Scientist: What surface does the binder cover on this target, the immunity MXAN-0049 protein domain-containing protein from Sphingomonas? These are the two chains.

Target: MLLQDETPDGGINTRVSKSSSGRPVQVASVPTRISWPANLKPQDYEALFVRTVSDRLRYLIEDIEPGMHQFIELHYVRKTGEVLHKRWFWQVCNRIDSVFAERPGWVFDRVSWRYPSGDKLIFDVTKSGGSHFWHEKHVYCGLMMSEHAMARLNEEDISGFSLHEYATVQR

Starting binder: KIKYNKSGGKNRHFLIIFFPYSEIFKLITENNPTMRRLEREAERLEEKFFQGIITEEEYAKLAEKLKEKVRKEFEKYIKR

Backbone model:
């Protein structure tokens, strides 16, 4: 939050609430300017402050899932206010509960699952279906992508994503 | 870039790790001992998560704290 509090003249909110995960946000709640070093080129995906994407990545996401997600223009700027890069705040607007939790010792606790040591999350593809980018309702910070989306991103040499693979089941 | 191996199945799901190990992070850490320590801390945290020592919830909470430290260090870099 620190950088954004120092830069945007019109920014009222410098962060997006976790309660909006997987849902559209109000445009006024998204910063319009973020300070950026002039000597560093941002990757296609950047998430250090708010989640932003390049034009190229926006186009690819919209090709993969037309009309599903929200994109709001913002600028990376020098300390002086000069625009360095045009970016898109990317809000993933799909909220799915696909956790396979029908296993011994799995107990739902208000917002997420508690489970035995050594167990791992596994997802039910019949619940996630044909979705390609979504937020898991019951996984803390559970922003997800499908294998198809991952393959498309790799095919296009998209930069900036770090991914952790999970097994799935089909029931 | 992630290499993709077919292992007889499709429809794997991928969590987008919200603490970025981006090229920006790597470029900044080259000449910044504080950022190198933060990078090592992030690697150890991810390893604990991968090994199942901590849950997704525990990982996410610790990663957010680490992300705030990274943001603060990045701010110093911008101010230079």
């Amino acid at each position: 939050m620190l950088l954004q509090d120092e830069t945007p003249d019109g920014g009222i909110n410098t962060r997006v609430s976790k309660s909006s995960s997987g849902r559209p946000v109000q445009v006024a709640s998204v910063p319009t300017r973020i300070s950026w070093p002039a000597n560093l080129k941002p990757q296609d995906y950047e998430a250090l402050f708010v989640r932003t994407v390049s034009d190229r990545l926006r186009y690819l996401i919209e090709d993969i899932e037309p009309g599903m997600h929200q994109f709001i223009e913002l600028h990376y700027v020098r300390k002086t206010g000069e625009v360095l890069h045009k970016r898109w705040f990317w809000q993933v607007c799909n909220r799915i509960d696909s956790v396979f939790a029908e296993r011994p010792g799995w107990v739902f606790d208000r917002v997420s699952w508690r489970y035995p040591s050594g167990d791992k999350l596994i997802f039910d593809v019949t619940k996630s279906g044909g979705s390609h980018f979504w937020h898991e309702k019951h996984v803390y910070c559970g922003l997800m992508m499908s294998e198809h989306a991952m393959a498309r991103l790799n095919e296009e040499d998209i930069s900036g994503f770090s991914l952790h693979e999970y097994a799935t089941v089909q029931r | 870039k992630i290499k993709y191996n077919k292992s007889g199945g499709k429809n794997r799901h991928f969590l987008i790790i919200f603490f970025p190990y981006s090229e920006i992070f790597k470029l900044i850490t080259e000449n910044n001992p504080t950022m190198r320590r933060l990078e090592r801390e992030a690697e150890r945290l991810e390893e604990k998560f991968f090994q199942g020592i901590i849950t997704e919830e525990e990982y996410a909470k610790l990663a957010e704290k680490l992300k705030e430290k990274v943001r603060k260090e990045f701010e110093k870099y911008i101010k230079r």

Colleague: It covers the target's strands around M144 and H164, the loop around Y140, and a patch near W36 and L48. All structures and binding outcomes here are computational predictions, not experimental measurements. Each round mutates the template, meaning the best binder so far.

Scientist: What happens with R to A at position 12, I to L at 16, and F to D at 49?

Colleague: The calculation disfavors them, so the template stays. Binder R12 forms salt bridges with target E147 and E165, strand residue I16 sits among hydrophobic side chains, and helical F49 touches target H164. The mutant has no reliable modelled pose, so its contacts cannot tell us which mutation matters.

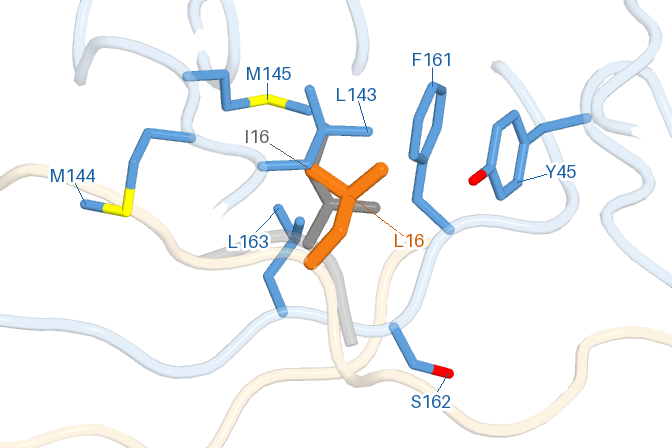
I16L near target Y45, L143 and F161, with the old side chain gray, the new one orange and target residues blue. These views use one predicted model apiece and draw its polar contacts as dashes; some don't hold up in repeat predictions, and the text doesn't count them.

Scientist: And I to V at position 16, alone?

Colleague: Predicted binding is about the same, and the template stands. Valine loses target M145 but retains Y45, L143, F161 and L163, plus the backbone hydrogen bond to L143. That apparently suffices for a slightly smaller hydrophobic residue.

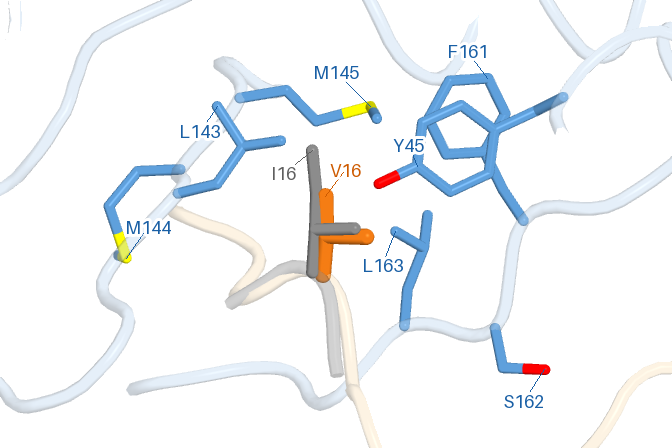
I16V with target Y45, L143, M145, F161 and L163.

Scientist: What about H to I at position 13, on the same strand?

Colleague: This is predicted to bind more tightly and becomes the template. Isoleucine gives up histidine's hydrogen bond to target S128, keeps F123, W134 and T168, and adds M144. Backbone pairing with Y166 survives. These largely nonpolar surroundings probably suit a hydrophobic, strand-friendly residue better.

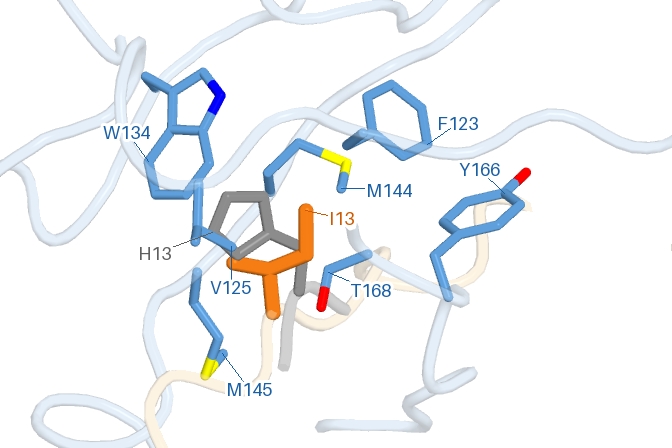
H13I with target F123, W134, M144 and T168.

Scientist: Next door, R to Y at position 12?

Colleague: It is expected to hurt, and is dropped. Tyrosine still touches target E147 and E165, but the salt bridges and the backbone bonds to E147 disappear. Binder K3 also unpairs from target Q170. This acidic patch seems to prefer a positive charge.

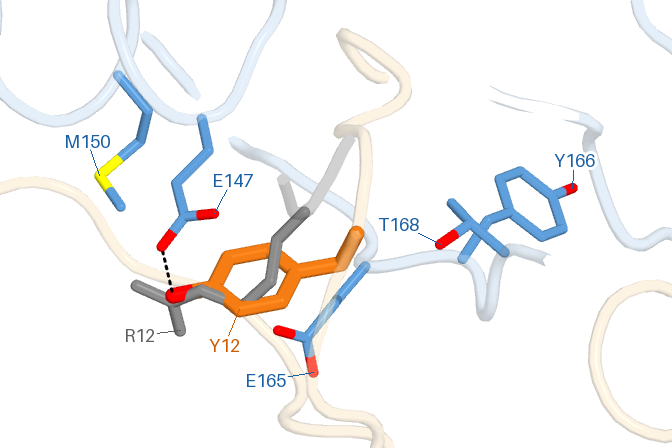
R12Y with target E147 and E165.

Scientist: How about L to Q at position 15, E to V at 23, and R to F at 80?

Colleague: The calculation is essentially indifferent, so none is kept. On the binder's strand, Q15 loses target G142 but hydrogen-bonds to Y166 and the C141 backbone, perhaps offsetting its polarity. Helical V23 trades target Q43 for W36 and L40. Terminal position 80 makes little contact either way.

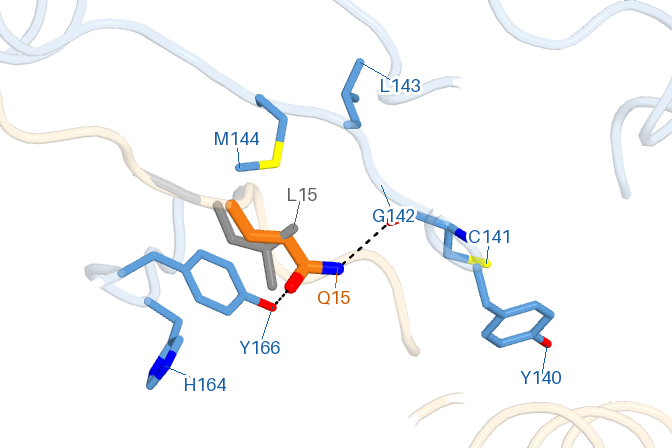
L15Q with target C141, M144, H164 and Y166.

Scientist: Take N to M at position 5, I to P at 17, and E to I at 75.

Colleague: Weaker binding is predicted, and the template stays. The pose shifts, and binder position 5 loses its hydrogen bonds to target T168. Proline, lacking an amide hydrogen, no longer pairs with the target's S162 backbone. Either loss could be responsible. Binder I75, meanwhile, gains contact with target F49.

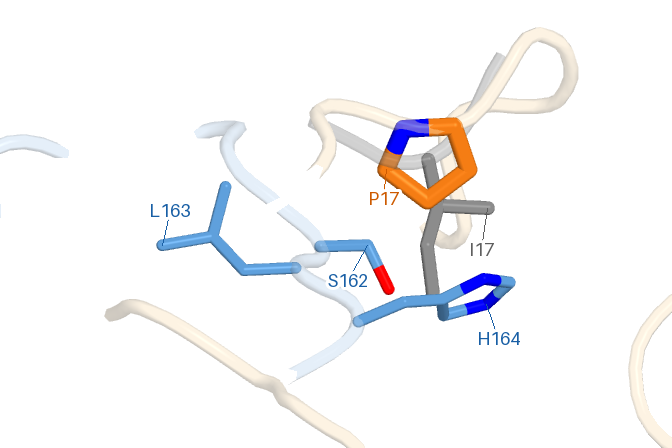
I17P with target S162, L163 and H164.

Scientist: What of F to Q at position 14, I to L at 24, and G to Q at 52?

Colleague: This set is disfavored by the calculation and left behind. Binder Q14 keeps its backbone bond to target M145 but puts a polar group against M150 and L163, where the ring was. Helical L24 loses target W36 and P37. Loop residue Q52 touches target K120 but forfeits glycine's backbone bond to G118. Any of these may contribute.

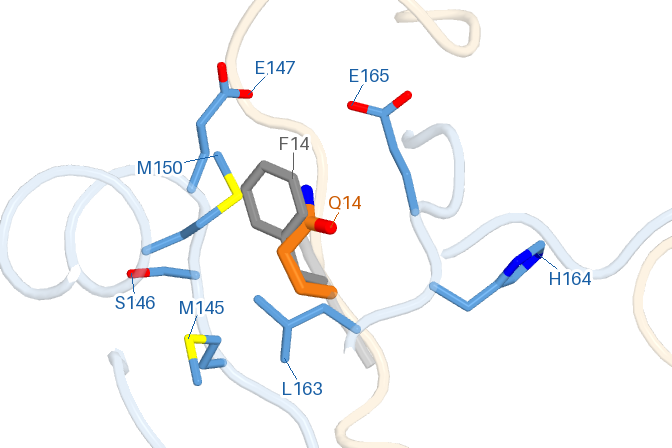
F14Q with target M145, M150, L163 and E165.

Scientist: And F to G at position 14, by itself?

Colleague: The mutant is predicted to bind more weakly, so phenylalanine stays. The ring rests against target E147, M150, L163 and E165. Glycine only grazes the surface, the M145 backbone bond goes, and the pose moves. The ring probably anchors the strand, which flexible glycine may also loosen.

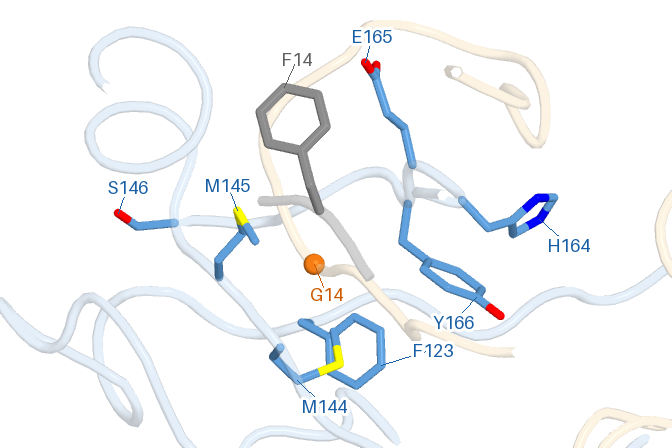
F14G with target M144, M145, H164 and E165.

Scientist: Suppose we change S to H at position 22, I to L at 53, and E to D at 57.

Colleague: Together they are expected to hurt, and are not kept. Binder loop position 22 exchanges a hydrogen bond to target E46 for contact with Q43. The shorter D57, on a helix, loses the salt bridge to target R114 and touches Y140. Position 53 is marginal throughout. The lost polar bonds are plausible causes.

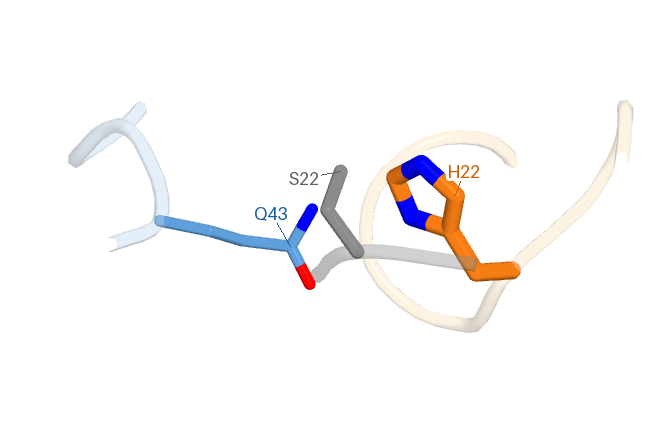
S22H near target Q43, with the old binder laid onto the new pose.

Scientist: What does I to R at position 17 do?

Colleague: The calculation favors it, making this the new template. Just past the binder's strand, arginine keeps the backbone pairing with target S162 and the contacts with L163 and H164, while adding a hydrogen bond to S162. Its long stem probably stands in for isoleucine while its polar tip contributes something extra.

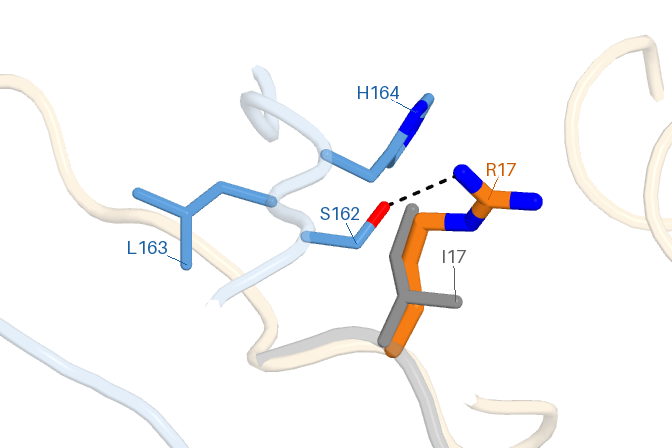
I17R with target S162, L163 and H164.

Scientist: Now L to I at position 15, E to Q at 57, and K to L at 67?

Colleague: Predicted binding hardly moves, leaving the template in place. Binder I15 preserves leucine's contacts. Q57 loses the salt bridge to target R114 but still touches it and hydrogen-bonds to S112, so that bridge looks replaceable. Helical position 67 stays peripheral.

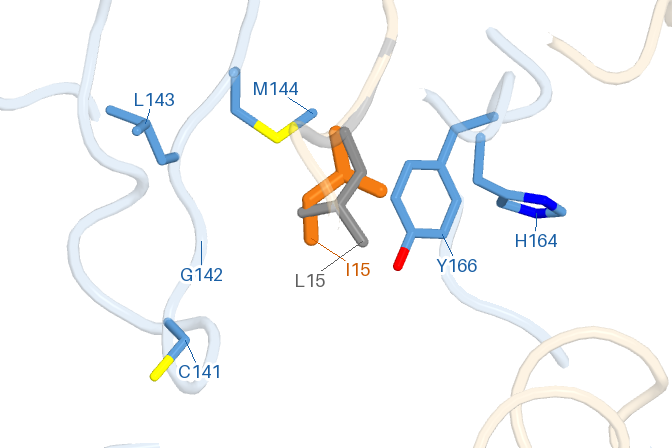
L15I with target G142, M144, H164 and Y166.

Scientist: And E to D at position 64?

Colleague: It is expected neither to help nor to hurt, and is not adopted. From the binder's last helix, either acid hydrogen-bonds to target Y140, which may explain why shortening it matters little.

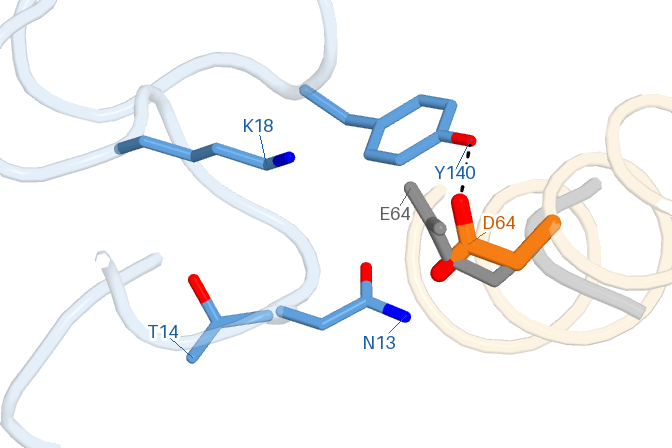
E64D with target Y140.

Scientist: Consider I to K at position 24, E to H at 56, and A to V at 60.

Colleague: Tighter binding is predicted, and all three enter the template. Binder K24 leaves target P37 and L40, keeps W36, and hydrogen-bonds to S35. On the last helix, H56 retains glutamate's hydrogen bonds to target Y115 and Y140 and adds side-chain contact with Y115. V60 offers Y140 more nonpolar surface than alanine does. Each could help, but none is isolated.

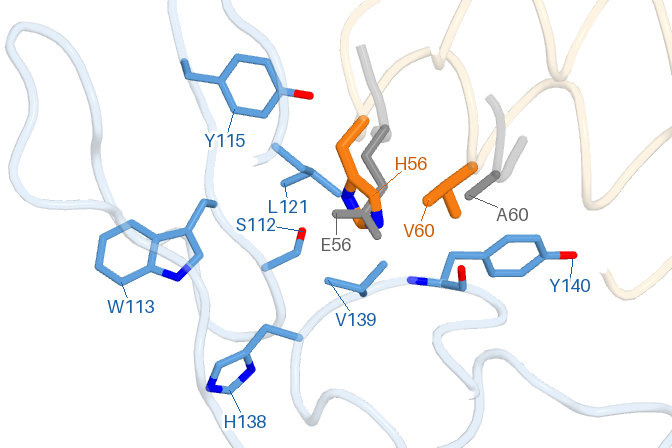
E56H and A60V with target Y115, V139 and Y140.

Scientist: What about R to K at position 71?

Colleague: The calculation sees little difference, so arginine stays. Lysine keeps the charge on this helix but loses steady contact with target F49, suggesting that this contact contributes little.

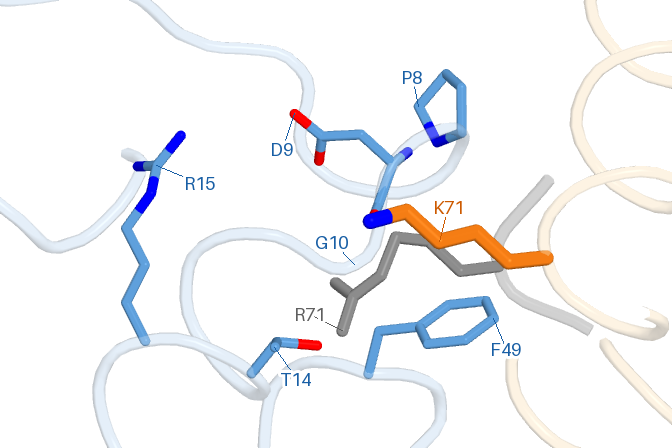
R71K with target F49.

Scientist: And L to I at position 15, F to L at 50, and H to I at 56?

Colleague: These are predicted to bind far more weakly and are discarded. Binder I15 keeps leucine's contacts, and helical L50 still meets target H164 and Y166. I56, however, loses the hydrogen bonds to target Y115 and Y140 and merely brushes them. Since I15 appears in an earlier neutral round, position 56 is the likeliest cause, though that is an inference.

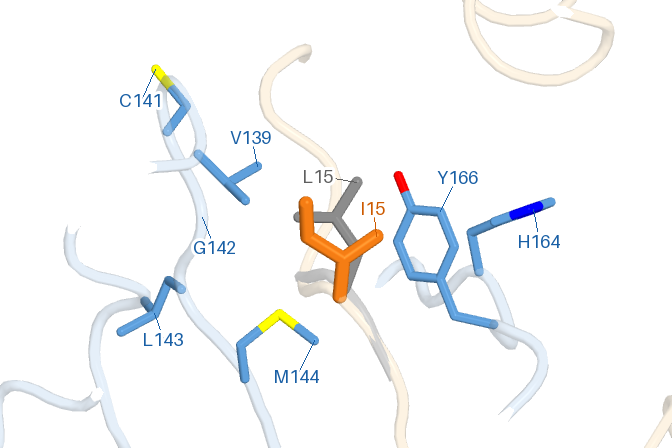
L15I with target G142, M144, H164 and Y166.

Scientist: Which design comes out best overall?

Colleague: The one carrying H13I, I17R, I24K, E56H and A60V. It is predicted to bind far more tightly than the start, with a confidently modelled interface.

Final binder: KIKYNKSGGKNRIFLIRFFPYSEKFKLITENNPTMRRLEREAERLEEKFFQGIITHEEYVKLAEKLKEKVRKEFEKYIKR

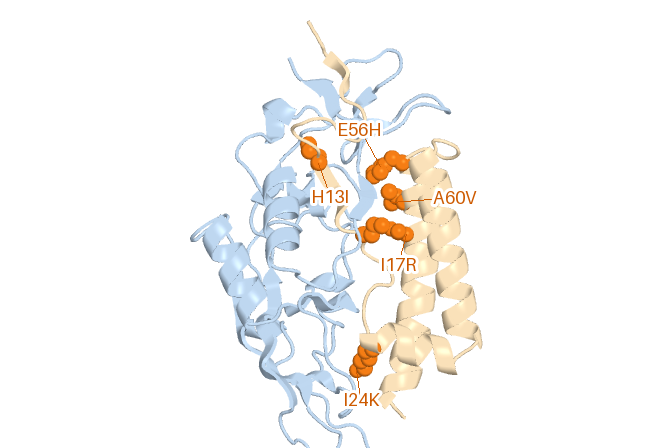
The final complex, with the target pale blue, the binder pale orange and side chains that differ from the start as orange spheres.

Scientist: So what does this target want from a binder?

Colleague: The predictions favor backbone pairing from binder positions 12 to 17. They favor arginine at 12 against the target's glutamates, isoleucine at 13, phenylalanine at 14, isoleucine or valine at 16, and arginine at 17. Position 15 appears more tolerant. K24, H56 and V60 are favored as a group, reaching target S35, Y115 and Y140.

They argue against tyrosine at 12 and glycine at 14. Less certainly, since these come with other mutations, they suggest avoiding proline at 17, isoleucine at 56, and changes that unpair position 5 from target T168.